Target, the NB-ARC domain of the probable disease resistance protein At5g66900 from Arabidopsis thaliana: PVFRDLCSVPKLDKVIVGLDWPLGELKKRLLDDSVVTLVVSAPPGCGKTTLVSRLCDDPDIKGKFKHIFFNVVSNTPNFRVIVQNLLQHNGYNALTFENDSQAEVGLRKLLEELKENGPILLVLDDVW

Starting design, a 64-residue minibinder: PIAWIRVGTNGKIEPPPSPRTVTLDFVDGRWTLTERVREVPDDEYEEAVLDNAIELVKRAAAAR

The two are predicted to dock like this:
Amino acid sequence: PVFRDLCSVPKLDKVIVGLDWPLGELKKRLLDDSVVTLVVSAPPGCGKTTLVSRLCDDPDIKGKFKHIFFNVVSNTPNFRVIVQNLLQHNGYNALTFENDSQAEVGLRKLLEELKENGPILLVLDDVW
Amino acid sequence: PIAWIRVGTNGKIEPPPSPRTVTLDFVDGRWTLTERVREVPDDEYEEAVLDNAIELVKRAAAAR
Repeated sequence: PVFRDLCSVPKLDKVIVGLDWPLGELKKRLLDDSVVTLVVSAPPGCGKTTLVSRLCDDPDIKGKFKHIFFNVVSNTPNFRVIVQNLLQHNGYNALTFENDSQAEVGLRKLLEELKENGPILLVLDDVW
Repeated sequence: PIAWIRVGTNGKIEPPPSPRTVTLDFVDGRWTLTERVREVPDDEYEEAVLDNAIELVKRAAAAR
């Protein structure tokens, strides 16, 4: 997946260097099989996307997760569109869903199939 | 296993119940970390993880 840096200059590198603790804590939790959801919240421009980008590029994280998906939630998000994007990213020709229930079934089936191939990491980045 | 990272603005993210949620929140120039654990029977764990994943996507879509 294409990863875009949505945080502008300045000081993101300084924040990341000065904040080795949050990067280390997120990494530790992602490597912990008991953790299901990590929430990262910060004001706009505070480096949350860069922090997550560094985490996703980390060799240990890449070694653990067979599939890493990054989705930027748009300013006009639609559940069916998000699911279509995930399906298309994984090689499925996802036609328009007639309703949210069809999309939910599709998402569940995709996740069940992919997790047989290894651990999955999904990043939902709401930068708006 | 399926792990999720939900990234967003302070106060706008409320993930659904999941077996374990860790929140890293940047406030007043400092990162703080909180953890929430929900006990889930072993025979329900996989379904809870899948339900959580679907709910996260639904909430991201509804946040707009």

The site centred on two target strands, T37–S41 and I120–V123. The binder's N-terminal segment and first strand ran between them, hydrogen-bonding to both backbones, while its second strand paired with the other edge of T37–S41. The binder's helix lay against target F79, I82, L107 and L111, a hydrophobic surface bordered by charged residues. All structures and binding outcomes described here were computed, and none was tested by experiment.

## Round 1: N52→Q and A61→S

The helix mutations N52→Q and A61→S were together predicted to be neutral. Glutamine preserved the hydrogen bond to target T37, and serine, like alanine, rested against target N78 and F79. The pose shifted, taking binder P1 from target P119 to S41, but the starting sequence remained the working design.

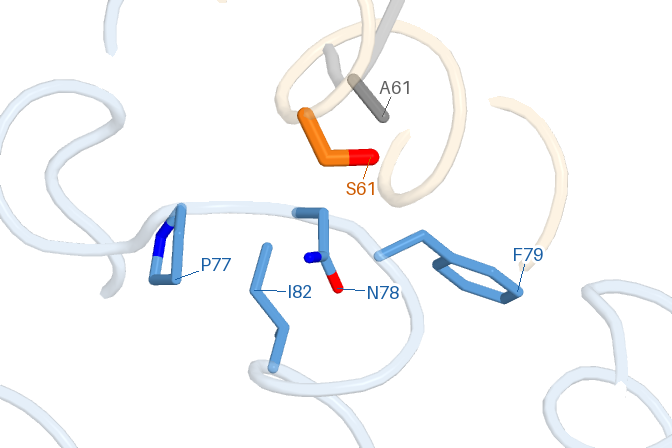
A61→S beside target N78, F79 and I82, with the old side chain gray, the new one orange and target residues blue. Dashes in these pictures mark polar contacts in a single prediction; some don't hold up in repeat predictions, and the text doesn't count them.

## Round 2: D25→Q and L50→K

With D25→Q and L50→K, predicted binding was essentially unchanged. On the second strand, Q25 touched target S41 but lacked the aspartate's hydrogen bond. On the helix, K50 formed a salt bridge with target E112 and gave up leucine's contact with L111. Gains and losses may have cancelled, and neither mutation was kept.

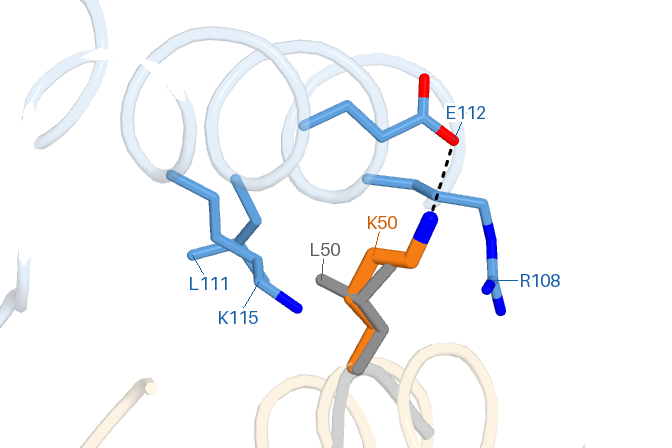
L50→K among target R108, L111, E112 and K115.

## Round 3: P1→Q and G8→I

Pairing P1→Q with G8→I made no appreciable difference to the score. The terminal glutamine added contact with target D33 and a hydrogen bond to K64. In the first strand, I8 retained glycine's backbone bonds to target V40 and A42 while reaching V39 and S41. Some packing was lost elsewhere, and the pair was set aside.

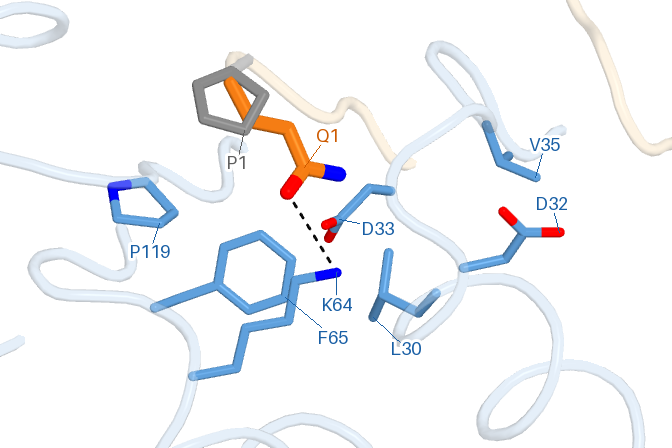
P1→Q near target D33, K64 and P119.

## Round 4: N10→W and T21→Q

N10→W and T21→Q were predicted to be harmless, though of no benefit. At the end of the first strand, tryptophan still lay against target A42 and P43 but lost asparagine's hydrogen bond to the S41 backbone. On the second strand, Q21 touched target V39 as well as T37. Neither larger side chain was carried forward.

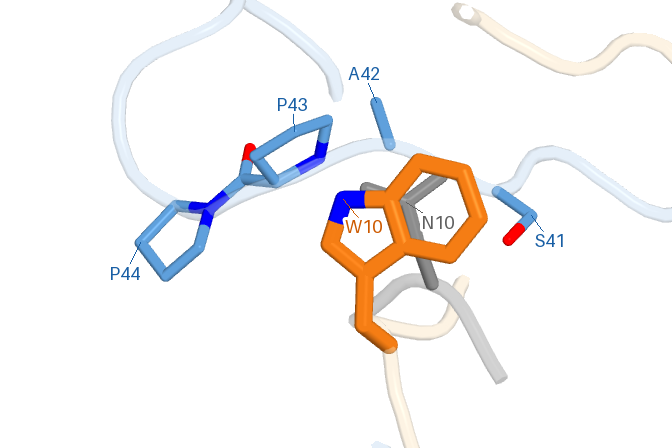
N10→W beside target S41, A42, P43 and P44.

## Round 5: V7→L

V7→L was predicted to weaken binding slightly. Leucine kept this first-strand position's backbone bonds to target L124 and D126, and added V40 and V52 to its contacts with K48 and D125. These local contacts did not explain the decline, although β-branched valine generally suits a strand better. Valine stayed.

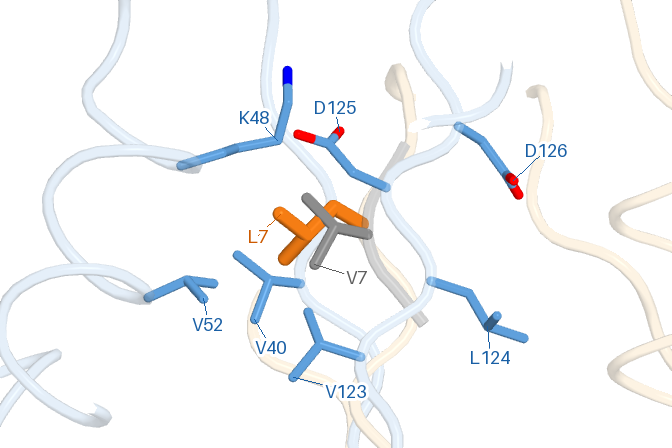
V7→L among target V40, K48, V52 and D125.

## Round 6: W4→R and L56→S

The combination of W4→R and L56→S scored about level with the working design. In the N-terminal loop, arginine preserved the backbone bonds to target V36 and L38, lost tryptophan's contact with L124 and hydrogen-bonded to T37. On the helix, the short S56 no longer reached target T37 and only grazed L124. One interaction with T37 may have compensated for the other. Both mutations were dropped.

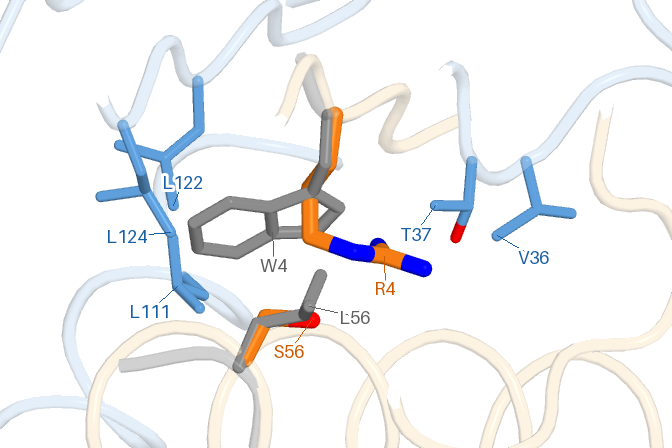
W4→R and L56→S with target V36, T37, L122 and L124.

## Round 7: L50→Y

L50→Y was predicted to be beneficial. Tyrosine maintained leucine's contacts with target L111 and E112 and extended to R108. Its broad ring plausibly suited a patch where a leucine was flanked by the aliphatic stems of charged residues, whereas the earlier lysine had let go of L111. The salt bridge from binder E35 to target R29 disappeared in this model, but Y50 entered the working design.

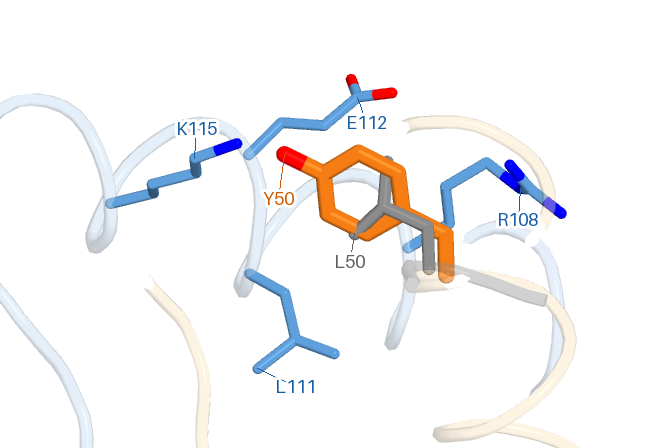
L50→Y against target R108, L111, E112 and K115.

## Round 8: W4→L and V57→R

Predicted binding was greatly reduced by W4→L with V57→R. The pose shifted, and residue 4 left target T37, L122 and L124 for L38, V52, L121 and V123. On the helix, R57 gained a salt bridge to target E104 but lost valine's packing against I82 and L107. A charge may have been poorly suited to that hydrophobic patch, although neither mutation was tested alone. Both were discarded.

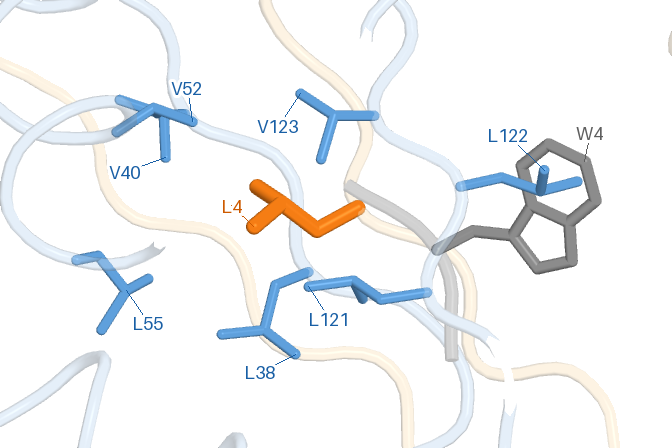
W4→L among target L38, V52, L121 and V123.

## Round 9: W4→M

W4→M was predicted to strengthen binding. In a shifted pose, methionine exchanged tryptophan's packing partners for target L38, V52, L55 and V123, keeping the backbone bond to L38. Its flexible, nonpolar side chain may have fitted this aliphatic cluster well. The neighbouring residues also rearranged, with binder I2 now bonding to the backbone of target V40, so the gain need not have come from side-chain packing alone. M4 joined Y50 in the working design.

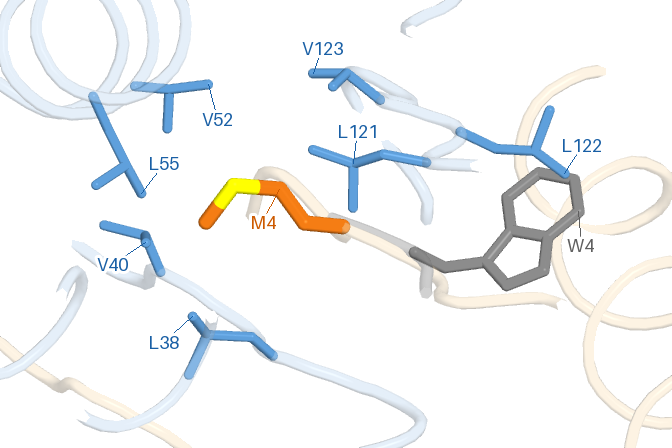
W4→M among target L38, V52, L55 and V123.

## Round 10: G8→I

On this background, G8→I alone was predicted to be neutral. Glycine had only brushed target K115 and P119. After another shift in pose, isoleucine met V52, L121 and V123 and formed backbone bonds with L122 and L124. The binder's first two residues lost contacts in the move, perhaps offsetting the gain, and the mutation was not retained.

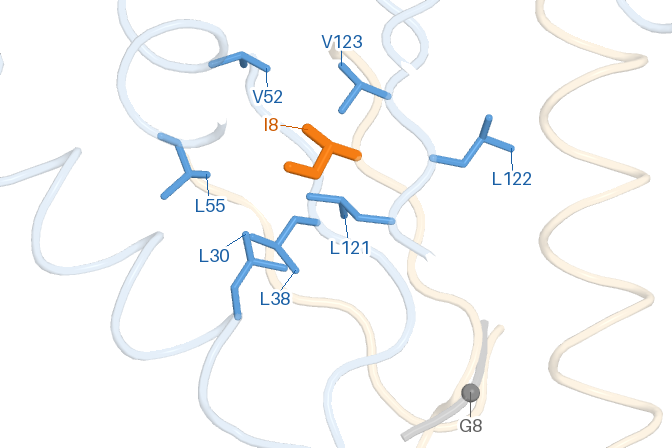
G8→I near target V52, L121, L122 and V123, with the old binder superimposed on the new pose.

## Round 11: I2→P

I2→P, in the N-terminal loop, was predicted to be deleterious. Proline preserved the backbone bond to target V40 and the packing against K48 and V52, so its own contacts offered no explanation. Its rigid ring may have strained the adjoining segment, where binder M4 lost its packing against target L38. The working design kept isoleucine.

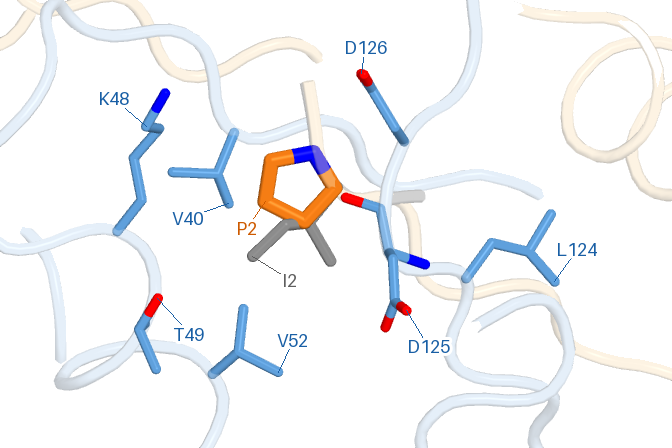
I2→P beside target V40, K48 and V52.

## Round 12: R20→I

R20→I left predicted binding about the same. Isoleucine reproduced arginine's backbone bonds to target S34, V36 and T37 and its contacts with S34 and V35. In this pose, the second-strand position apparently relied more on its main chain than on its charge. Arginine remained in place.

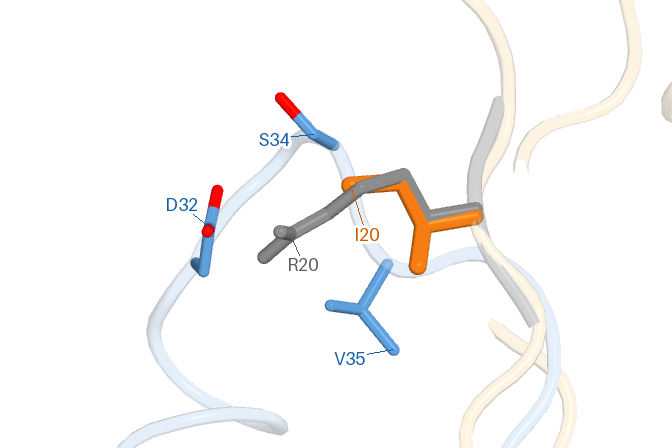
R20→I near target D32, S34 and V35.

## Round 13: I5→S and R6→S

The variant carrying I5→S and R6→S was far inferior by the score. R6 had tied the first strand to the target through a salt bridge with D33 and hydrogen bonds to the backbone of L30, D32 and V35. In the altered pose, S6 lost this network and bonded to target L124 and D125, while residue 5 switched backbone partners from target L122 to L38. Losing arginine's reach was a plausible cause, but could not be separated from losing isoleucine's hydrophobic bulk. Neither serine was adopted.

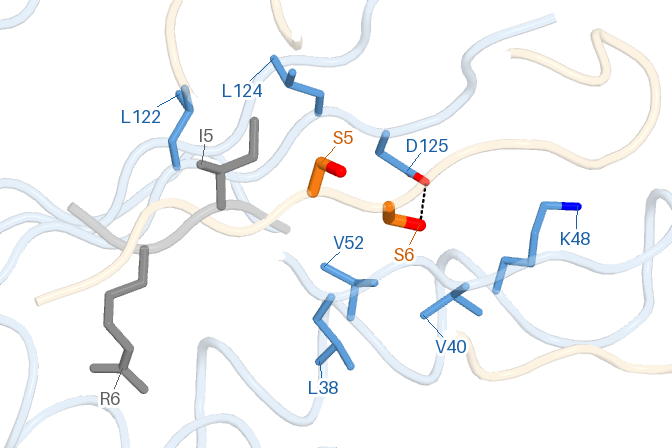
I5→S and R6→S near target L38, V52, L124 and D125, with the old binder superimposed on the new pose.

## Round 14: M4→R and G8→I

Together, M4→R and G8→I were predicted to be slightly helpful. The pose shifted, and R4 left methionine's hydrophobic cluster to hydrogen-bond with the backbone of target K115 and I120. I8, replacing a glycine that had made little contact, settled against target L38, L121 and V123 and paired with L122 and L124. Since G8→I alone had been neutral, arginine may have suited position 4 better once isoleucine occupied the cluster. Both mutations were kept.

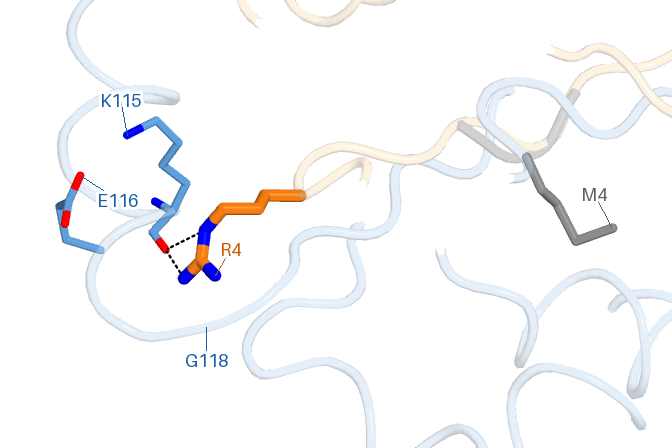
M4→R beside target K115, E116 and G118, with the old binder superimposed on the new pose.

## The final design and its lessons

The best design overall carried W4→R, G8→I and L50→Y: PIARIRVITNGKIEPPPSPRTVTLDFVDGRWTLTERVREVPDDEYEEAVYDNAIELVKRAAAAR

It was far superior to the starting design by the score, and its interface was predicted with confidence. Its first strand had slipped by three residues, so that binder I8 stood where I5 had begun.

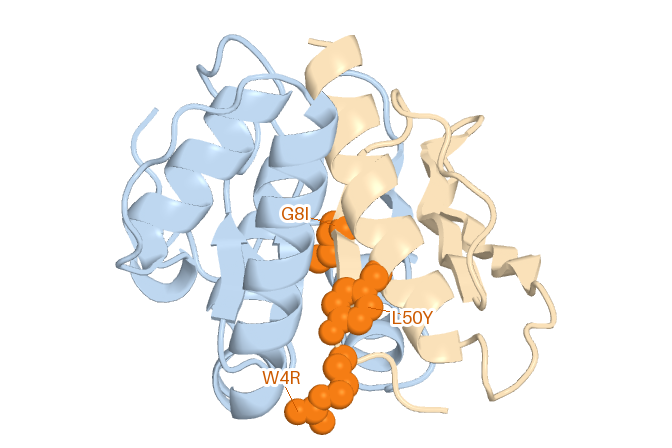
The final complex, with the target pale blue, the binder pale orange and side chains that differ from the start as orange spheres.

The predictions favored a binder that paired its backbone with both target strands, here through residues 4–9 and 20–26. They also favored an aliphatic side chain facing target L38 and V123, supplied in turn by binder I5, M4 and I8. In the final register, long polar side chains suited binder positions 4 and 6, where arginines reached target K115 and the loop around D33. Binder V22, L24, F26 and W31 provided further hydrophobic packing, though they were never varied.

On the binder's helix, the predictions favored tyrosine at position 50 against target R108, L111 and E112. Nonpolar V57 covered target F79, I82 and L107, while binder E46, E47, D51 and K58 complemented the surrounding charges. The changes to avoid were serines at both 5 and 6, arginine at 57 combined with leucine at 4, proline at 2 and, more mildly, leucine at 7. Because the first strand could slide, each side chain there had to suit the pose it produced, and added contacts alone often left predicted binding unchanged.